The starting design was an antibody Fv directed at a phosphopantetheine-containing protein from Saccharomonospora viridis, possibly a single domain of that protein.

Target sequence: MKSVTVEQIQSIITTKLEQLLMVDPGYIDLDTPVSVYGADSLMRAALVDEVESQLGLAVPASEFHDNPTVRDIAQHLHEAITGN

Starting design: VH: DVQLQESGPSLVKPSQTLSLTCSVTGDTISNGIWSWIRKFPGNRLEYMGYVTNIGNTYYNPSLKSRISITRDTSKNQYYLDLNSVTTEDTATYYCANLLLEYWGQGTLVTVSA VL: DIVLTQSPATLSVTPGNSVSLSCRASQSIDKHLHWYQQKSHESPRLLIKFASTLESGIPSRFSGSGSGTDFTLSINSVETEDFGMYFCQQGYELPLTFGGGTKLEIK

Structures and changes in binding were all predicted, not measured. Numbering runs sequentially along each chain rather than by an antibody scheme. Binder residues carry HC (heavy chain) or LC (light chain), and residues without a prefix are the target's.

The Fv sat across several target loops and a short helical stretch. In CDR-H1, HC N31 hydrogen-bonded to D24, while HC I33 lay against V23 and Y27. CDR-H2 met M22 through HC N53 and HC I54, and the backbone of G38 through HC Y50. The helical V36 was covered by LC L94 and LC L96, and its neighbour Y37 by HC L98. Elsewhere, LC H32 and LC F50 spanned the loop from D29 to P33, and LC Y92 reached N67. This design was the first baseline, the best design so far against which a variant was judged.

## Variant 1: HC 53 and 99

Under N to H at HC position 53 and L to R at HC position 99, predicted binding was worse. HC N53 had hydrogen-bonded to the M22 backbone, while HC L99, in CDR-H3, only grazed D29, T32 and Y37. No reliable pose emerged, but the imidazole may have fitted poorly where a compact amide had served.

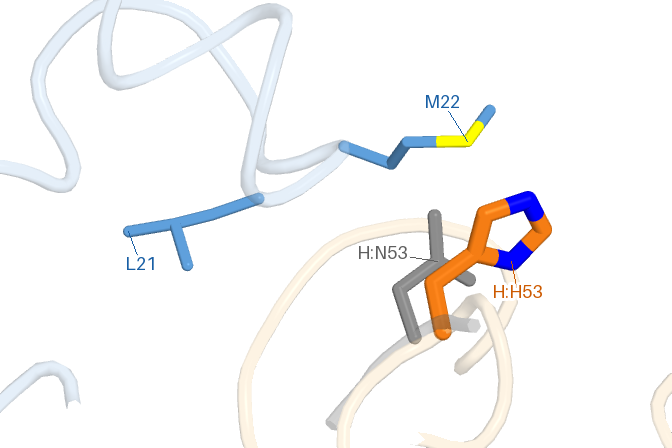
N to H at HC position 53 near L21 and M22, with the old side chain gray, the new one orange and target residues blue. The close-ups each come from a single predicted structure, whose polar contacts are dashed; the text goes by what most predictions agree on, which may be fewer bonds.

## Variant 2: HC 33 and 53

I to P at HC position 33 with N to V at HC position 53 gave a worse predicted binder. The complex could not be modelled with confidence. The backbone of HC I33 had hydrogen-bonded to Y27, and since proline lacks a backbone NH and valine a polar side chain, either mutation could have cost a bond.

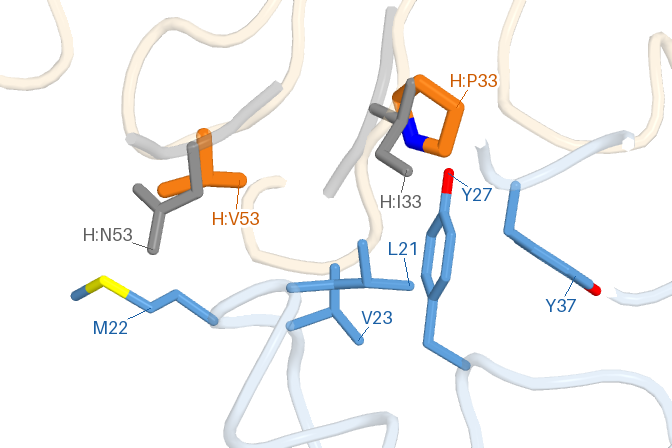
I to P at HC position 33 and N to V at HC position 53, laid onto the baseline pose near M22, V23 and Y27.

## Variant 3: HC 33 and LC 96

Judged against the baseline, the variant with I to Q at HC position 33 and L to W at LC position 96 had a far looser predicted hold. Its placement was uncertain. Glutamine may have been too polar for V23 and Y27, or tryptophan too bulky against V36.

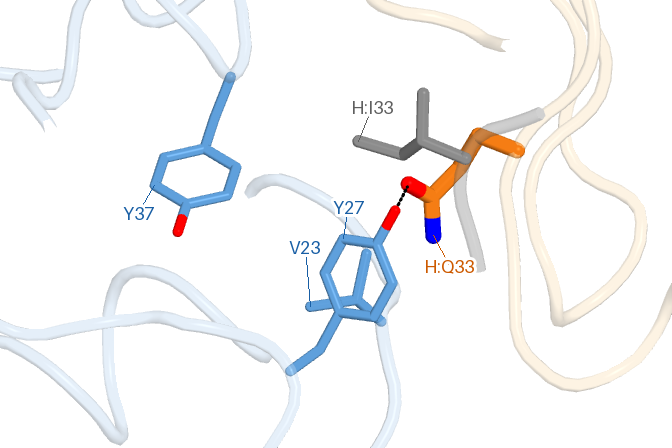
I to Q at HC position 33 near V23, Y27 and Y37.

## Variant 4: HC 54 and LC 92

With I to Y at HC position 54 and Y to F at LC position 92, computed binding was much worse, and no dependable pose was found. A large ring may have crowded M22, where isoleucine had packed. LC Y92 had bonded to N67 through its backbone, which phenylalanine retains, so that contact suggested no obvious penalty.

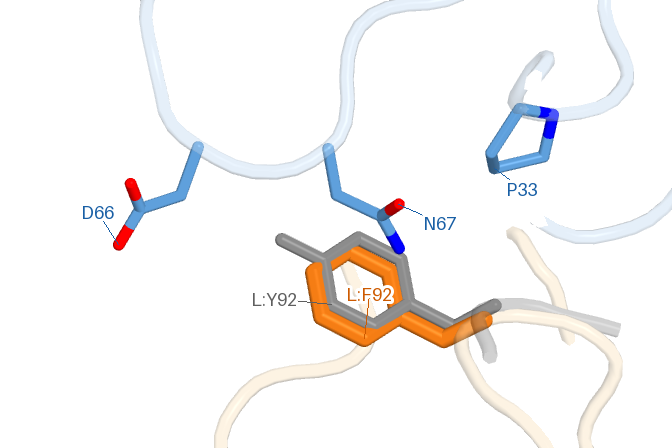
Y to F at LC position 92, laid onto the baseline pose near P33, D66 and N67.

## Variant 5: HC 53 and 54

N to D at HC position 53 with I to V at HC position 54 made a poorer predicted binder. Both original residues had touched M22, and the variant's pose was unresolved. Aspartate cannot ordinarily donate a hydrogen bond to a backbone carbonyl, and valine offers less packing surface, so either could have contributed.

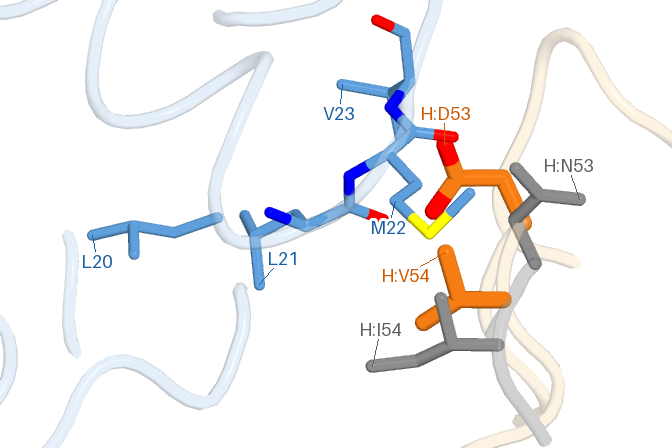
N to D at HC position 53 and I to V at HC position 54, laid onto the baseline pose near L21, M22 and V23.

## Variant 6: LC 94 and 96

Relative to the baseline, L to W at LC position 94 with L to V at LC position 96 greatly loosened the predicted hold. No trustworthy complex resulted. Enlarging one CDR-L3 leucine while shortening the other probably spoiled their joint fit around V36.

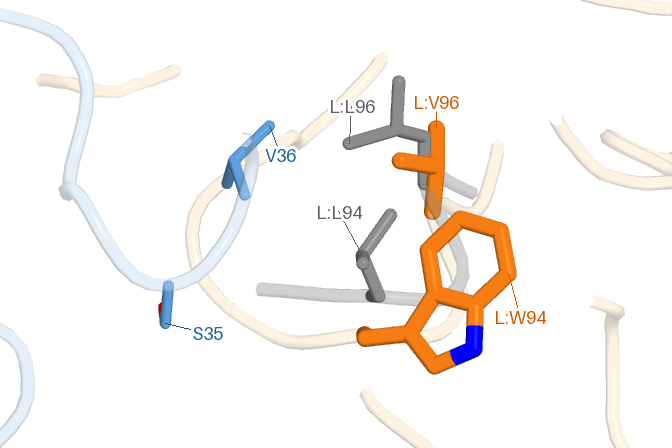
L to W at LC position 94 and L to V at LC position 96, laid onto the baseline pose near S35 and V36.

## Variant 7: HC 32 and LC 96

Under G to E at HC position 32 and L to T at LC position 96, binding was predicted to be worse, with the pose left in doubt. Glutamate added bulk and charge where glycine had skimmed V23 and Y27. Threonine, shorter and more polar than leucine, may have covered V36 less well.

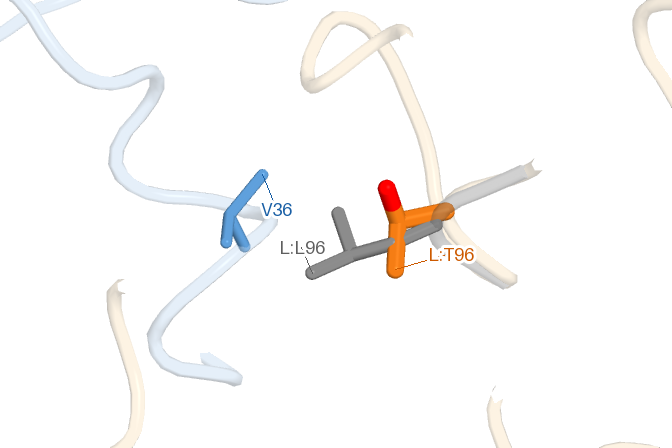
L to T at LC position 96, laid onto the baseline pose beside V36.

## Variant 8: HC 54 and 99

I to M at HC position 54 with L to Y at HC position 99 brought essentially no change in predicted binding. The pose, however, was different: HC M54 lay against D49 and S53 rather than M22, and HC Y99 against D40 and M43. The tie therefore said little about either residue at the original site, and the baseline stayed.

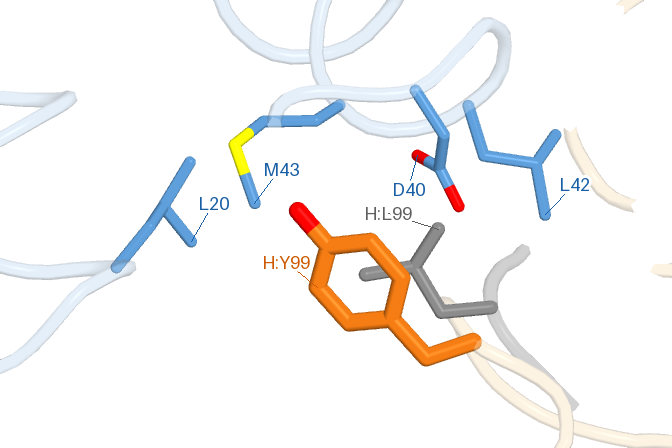
L to Y at HC position 99 near D40, L42 and M43, with the old binder laid onto the new pose.

## Variant 9: HC 98 and LC 32

Against the baseline, the variant with L to V at HC position 98 and H to V at LC position 32 had a much looser predicted hold. It could not be placed reliably. Valine may have fallen short of Y37 at the first site, and at the second it could not reproduce histidine's hydrogen bond to the D31 backbone.

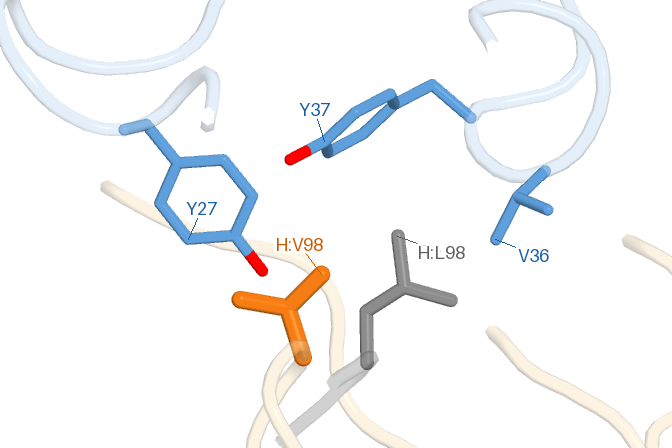
L to V at HC position 98, laid onto the baseline pose near Y27, V36 and Y37.

## Variant 10: LC 93

Under E to Q at LC position 93, predicted binding was better, and this variant became the baseline. Both side chains only brushed V36 and N67, so their contacts did not explain the gain. Removing a negative charge plausibly eased repulsion from an acidic target, whose D66 adjoins N67.

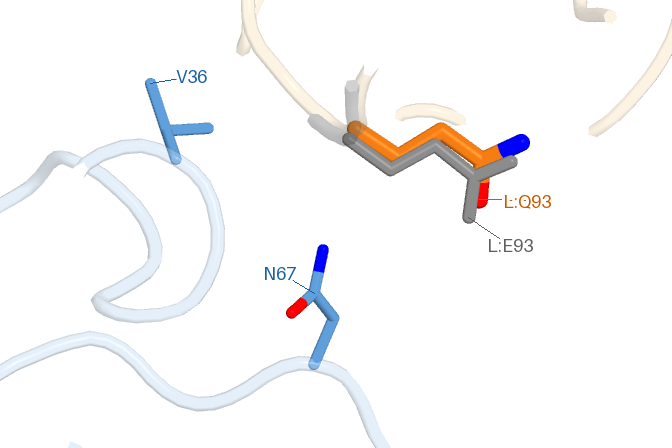
E to Q at LC position 93 near V36 and N67.

## Variant 11: HC 33 and LC 30

I to F at HC position 33 with D to S at LC position 30 gave a far better predicted binder, and both mutations were carried forward. HC F33 kept the backbone bond and packing with Y27 and also reached Y37, suggesting that an aromatic ring suited these tyrosines. LC position 30 made no lasting contact either way, though it shed another negative charge, so the credit could not be divided.

Elsewhere, HC L99 settled against D29, LC Q93 hydrogen-bonded to N67, and HC D27 no longer lay close to the like-charged D24. In exchange, HC N31 lost its bond to D24 and HC N53 its packing on M22.

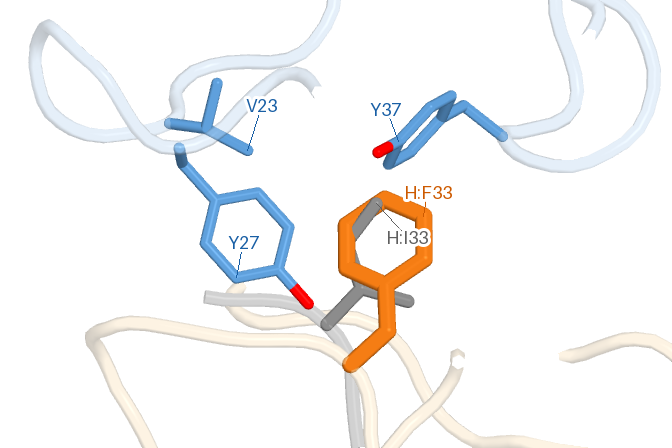
I to F at HC position 33 near V23, Y27 and Y37.

## Variant 12: HC 31 and 50

Compared with the baseline, N to Y at HC position 31 with Y to I at HC position 50 left the predicted hold far looser. No convincing pose was obtained. HC Y50 had by then been bonding to the V36 backbone, which an isoleucine side chain cannot do, while a tyrosine at HC position 31 may have crowded D24.

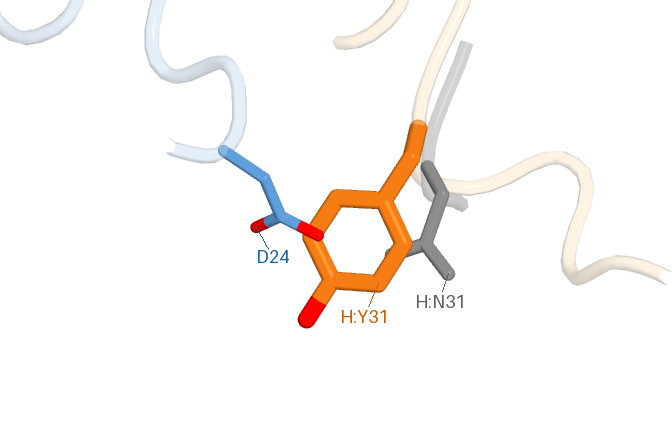
N to Y at HC position 31, laid onto the baseline pose beside D24.

## Variant 13: HC 53

Under N to S at HC position 53, computed binding was far worse. Serine still hydrogen-bonded to the M22 backbone and added a bond to that of L21, yet HC L99 lost its packing on D29 and LC Q93 its bond to N67. The shorter side chain may have shifted the whole Fv, gaining a local bond at the expense of distant contacts.

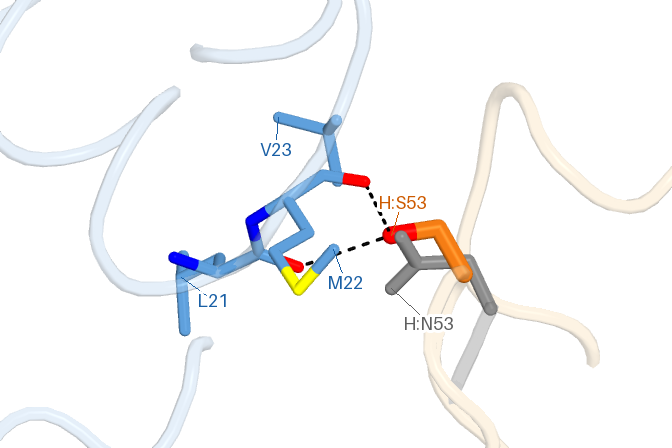
N to S at HC position 53 near L21, M22 and V23.

## Variant 14: LC 50 and 91

F to N at LC position 50 with G to M at LC position 91 produced a better predicted binder, which became the baseline. In CDR-L2, packing on D31 dwindled to a light touch. LC M91 grazed T32 as well as P33 and V36, and HC F33 stopped packing on Y27. These contacts did not account for the gain, though asparagine may have suited the acidic loop, or methionine filled spare room.

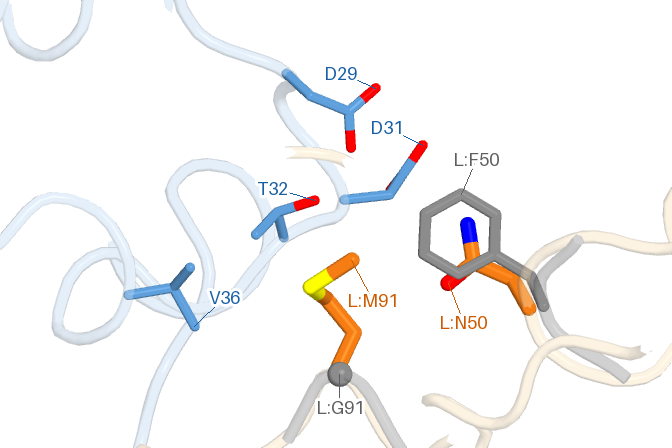
F to N at LC position 50 and G to M at LC position 91 near D29, D31, T32 and V36.

## Variant 15: LC 31 and 53

Judged against the baseline, the variant with K to N at LC position 31 and T to K at LC position 53 had a predicted hold neither firmer nor looser. Neither position engaged the target steadily before or after, and net charge was unchanged. The mutations were not kept.

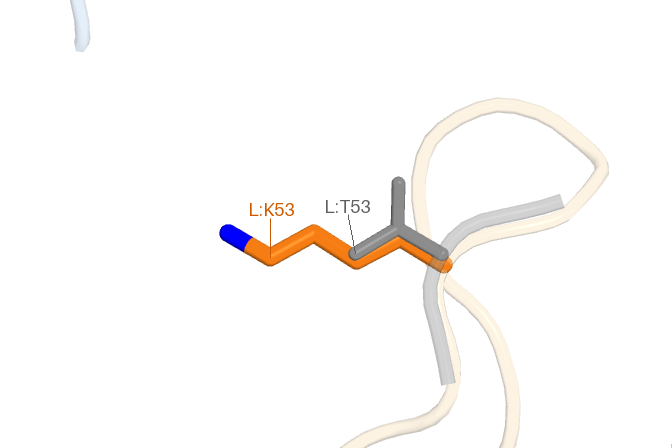
T to K at LC position 53, with no target residue close enough to be drawn.

## Variant 16: HC 32 and 99

With G to D at HC position 32 and L to D at HC position 99, predicted binding was much worse. HC D32 hydrogen-bonded to and packed against Y27, while HC F33 traded its backbone bond to that residue for packing. HC D99 lost leucine's contacts with D29 and T32. Those losses, along with added negative charge facing an acidic surface, probably outweighed the new contacts.

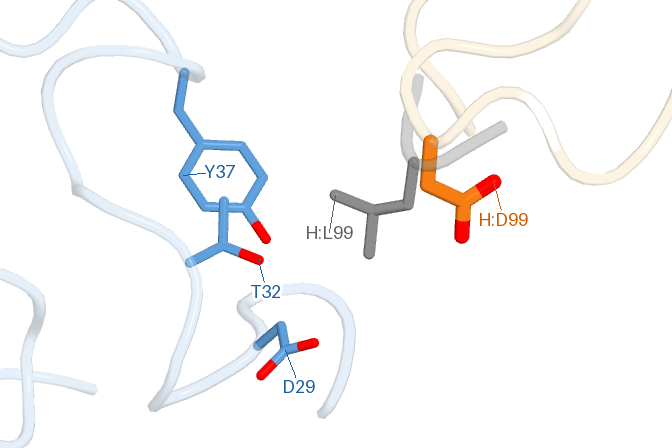
L to D at HC position 99 near D29, T32 and Y37.

## What the target asked of a binder

The best design was variant 14, with a confidently modelled interface and far better predicted binding than the start. It carried I to F at HC position 33, together with D to S, F to N, G to M and E to Q at LC positions 30, 50, 91 and 93, respectively.

Final design: VH: DVQLQESGPSLVKPSQTLSLTCSVTGDTISNGFWSWIRKFPGNRLEYMGYVTNIGNTYYNPSLKSRISITRDTSKNQYYLDLNSVTTEDTATYYCANLLLEYWGQGTLVTVSA VL: DIVLTQSPATLSVTPGNSVSLSCRASQSISKHLHWYQQKSHESPRLLIKNASTLESGIPSRFSGSGSGTDFTLSINSVETEDFGMYFCQQMYQLPLTFGGGTKLEIK

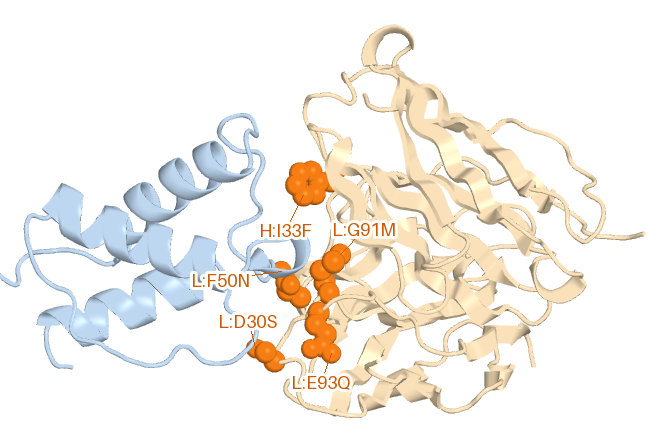
The whole final complex, with the target pale blue, the binder pale orange and side chains that differ from the start as orange spheres.

The predictions favored a hydrophobic centre over V36 and Y37, formed by aromatic HC F33 and the leucines HC L98 and LC L94, with LC L96 retained. HC I54 covered M22, and HC L99 lay against D29 and T32. Around them, hydrogen bonds to the target backbone came from HC Y50 (to V36), HC N53 (M22), LC H32 (D31) and LC Y92 (D66), while the backbone of HC F33 bonded to Y27.

Single mutations gave the clearest evidence, favoring asparagine over serine at HC position 53 and neutral glutamine over glutamate at LC position 93, beside N67. More tentatively, the paired mutations argued against adding acidic side chains, resizing the leucines over V36 and Y37, or replacing the polar residues that bonded to the target backbone with nonpolar ones.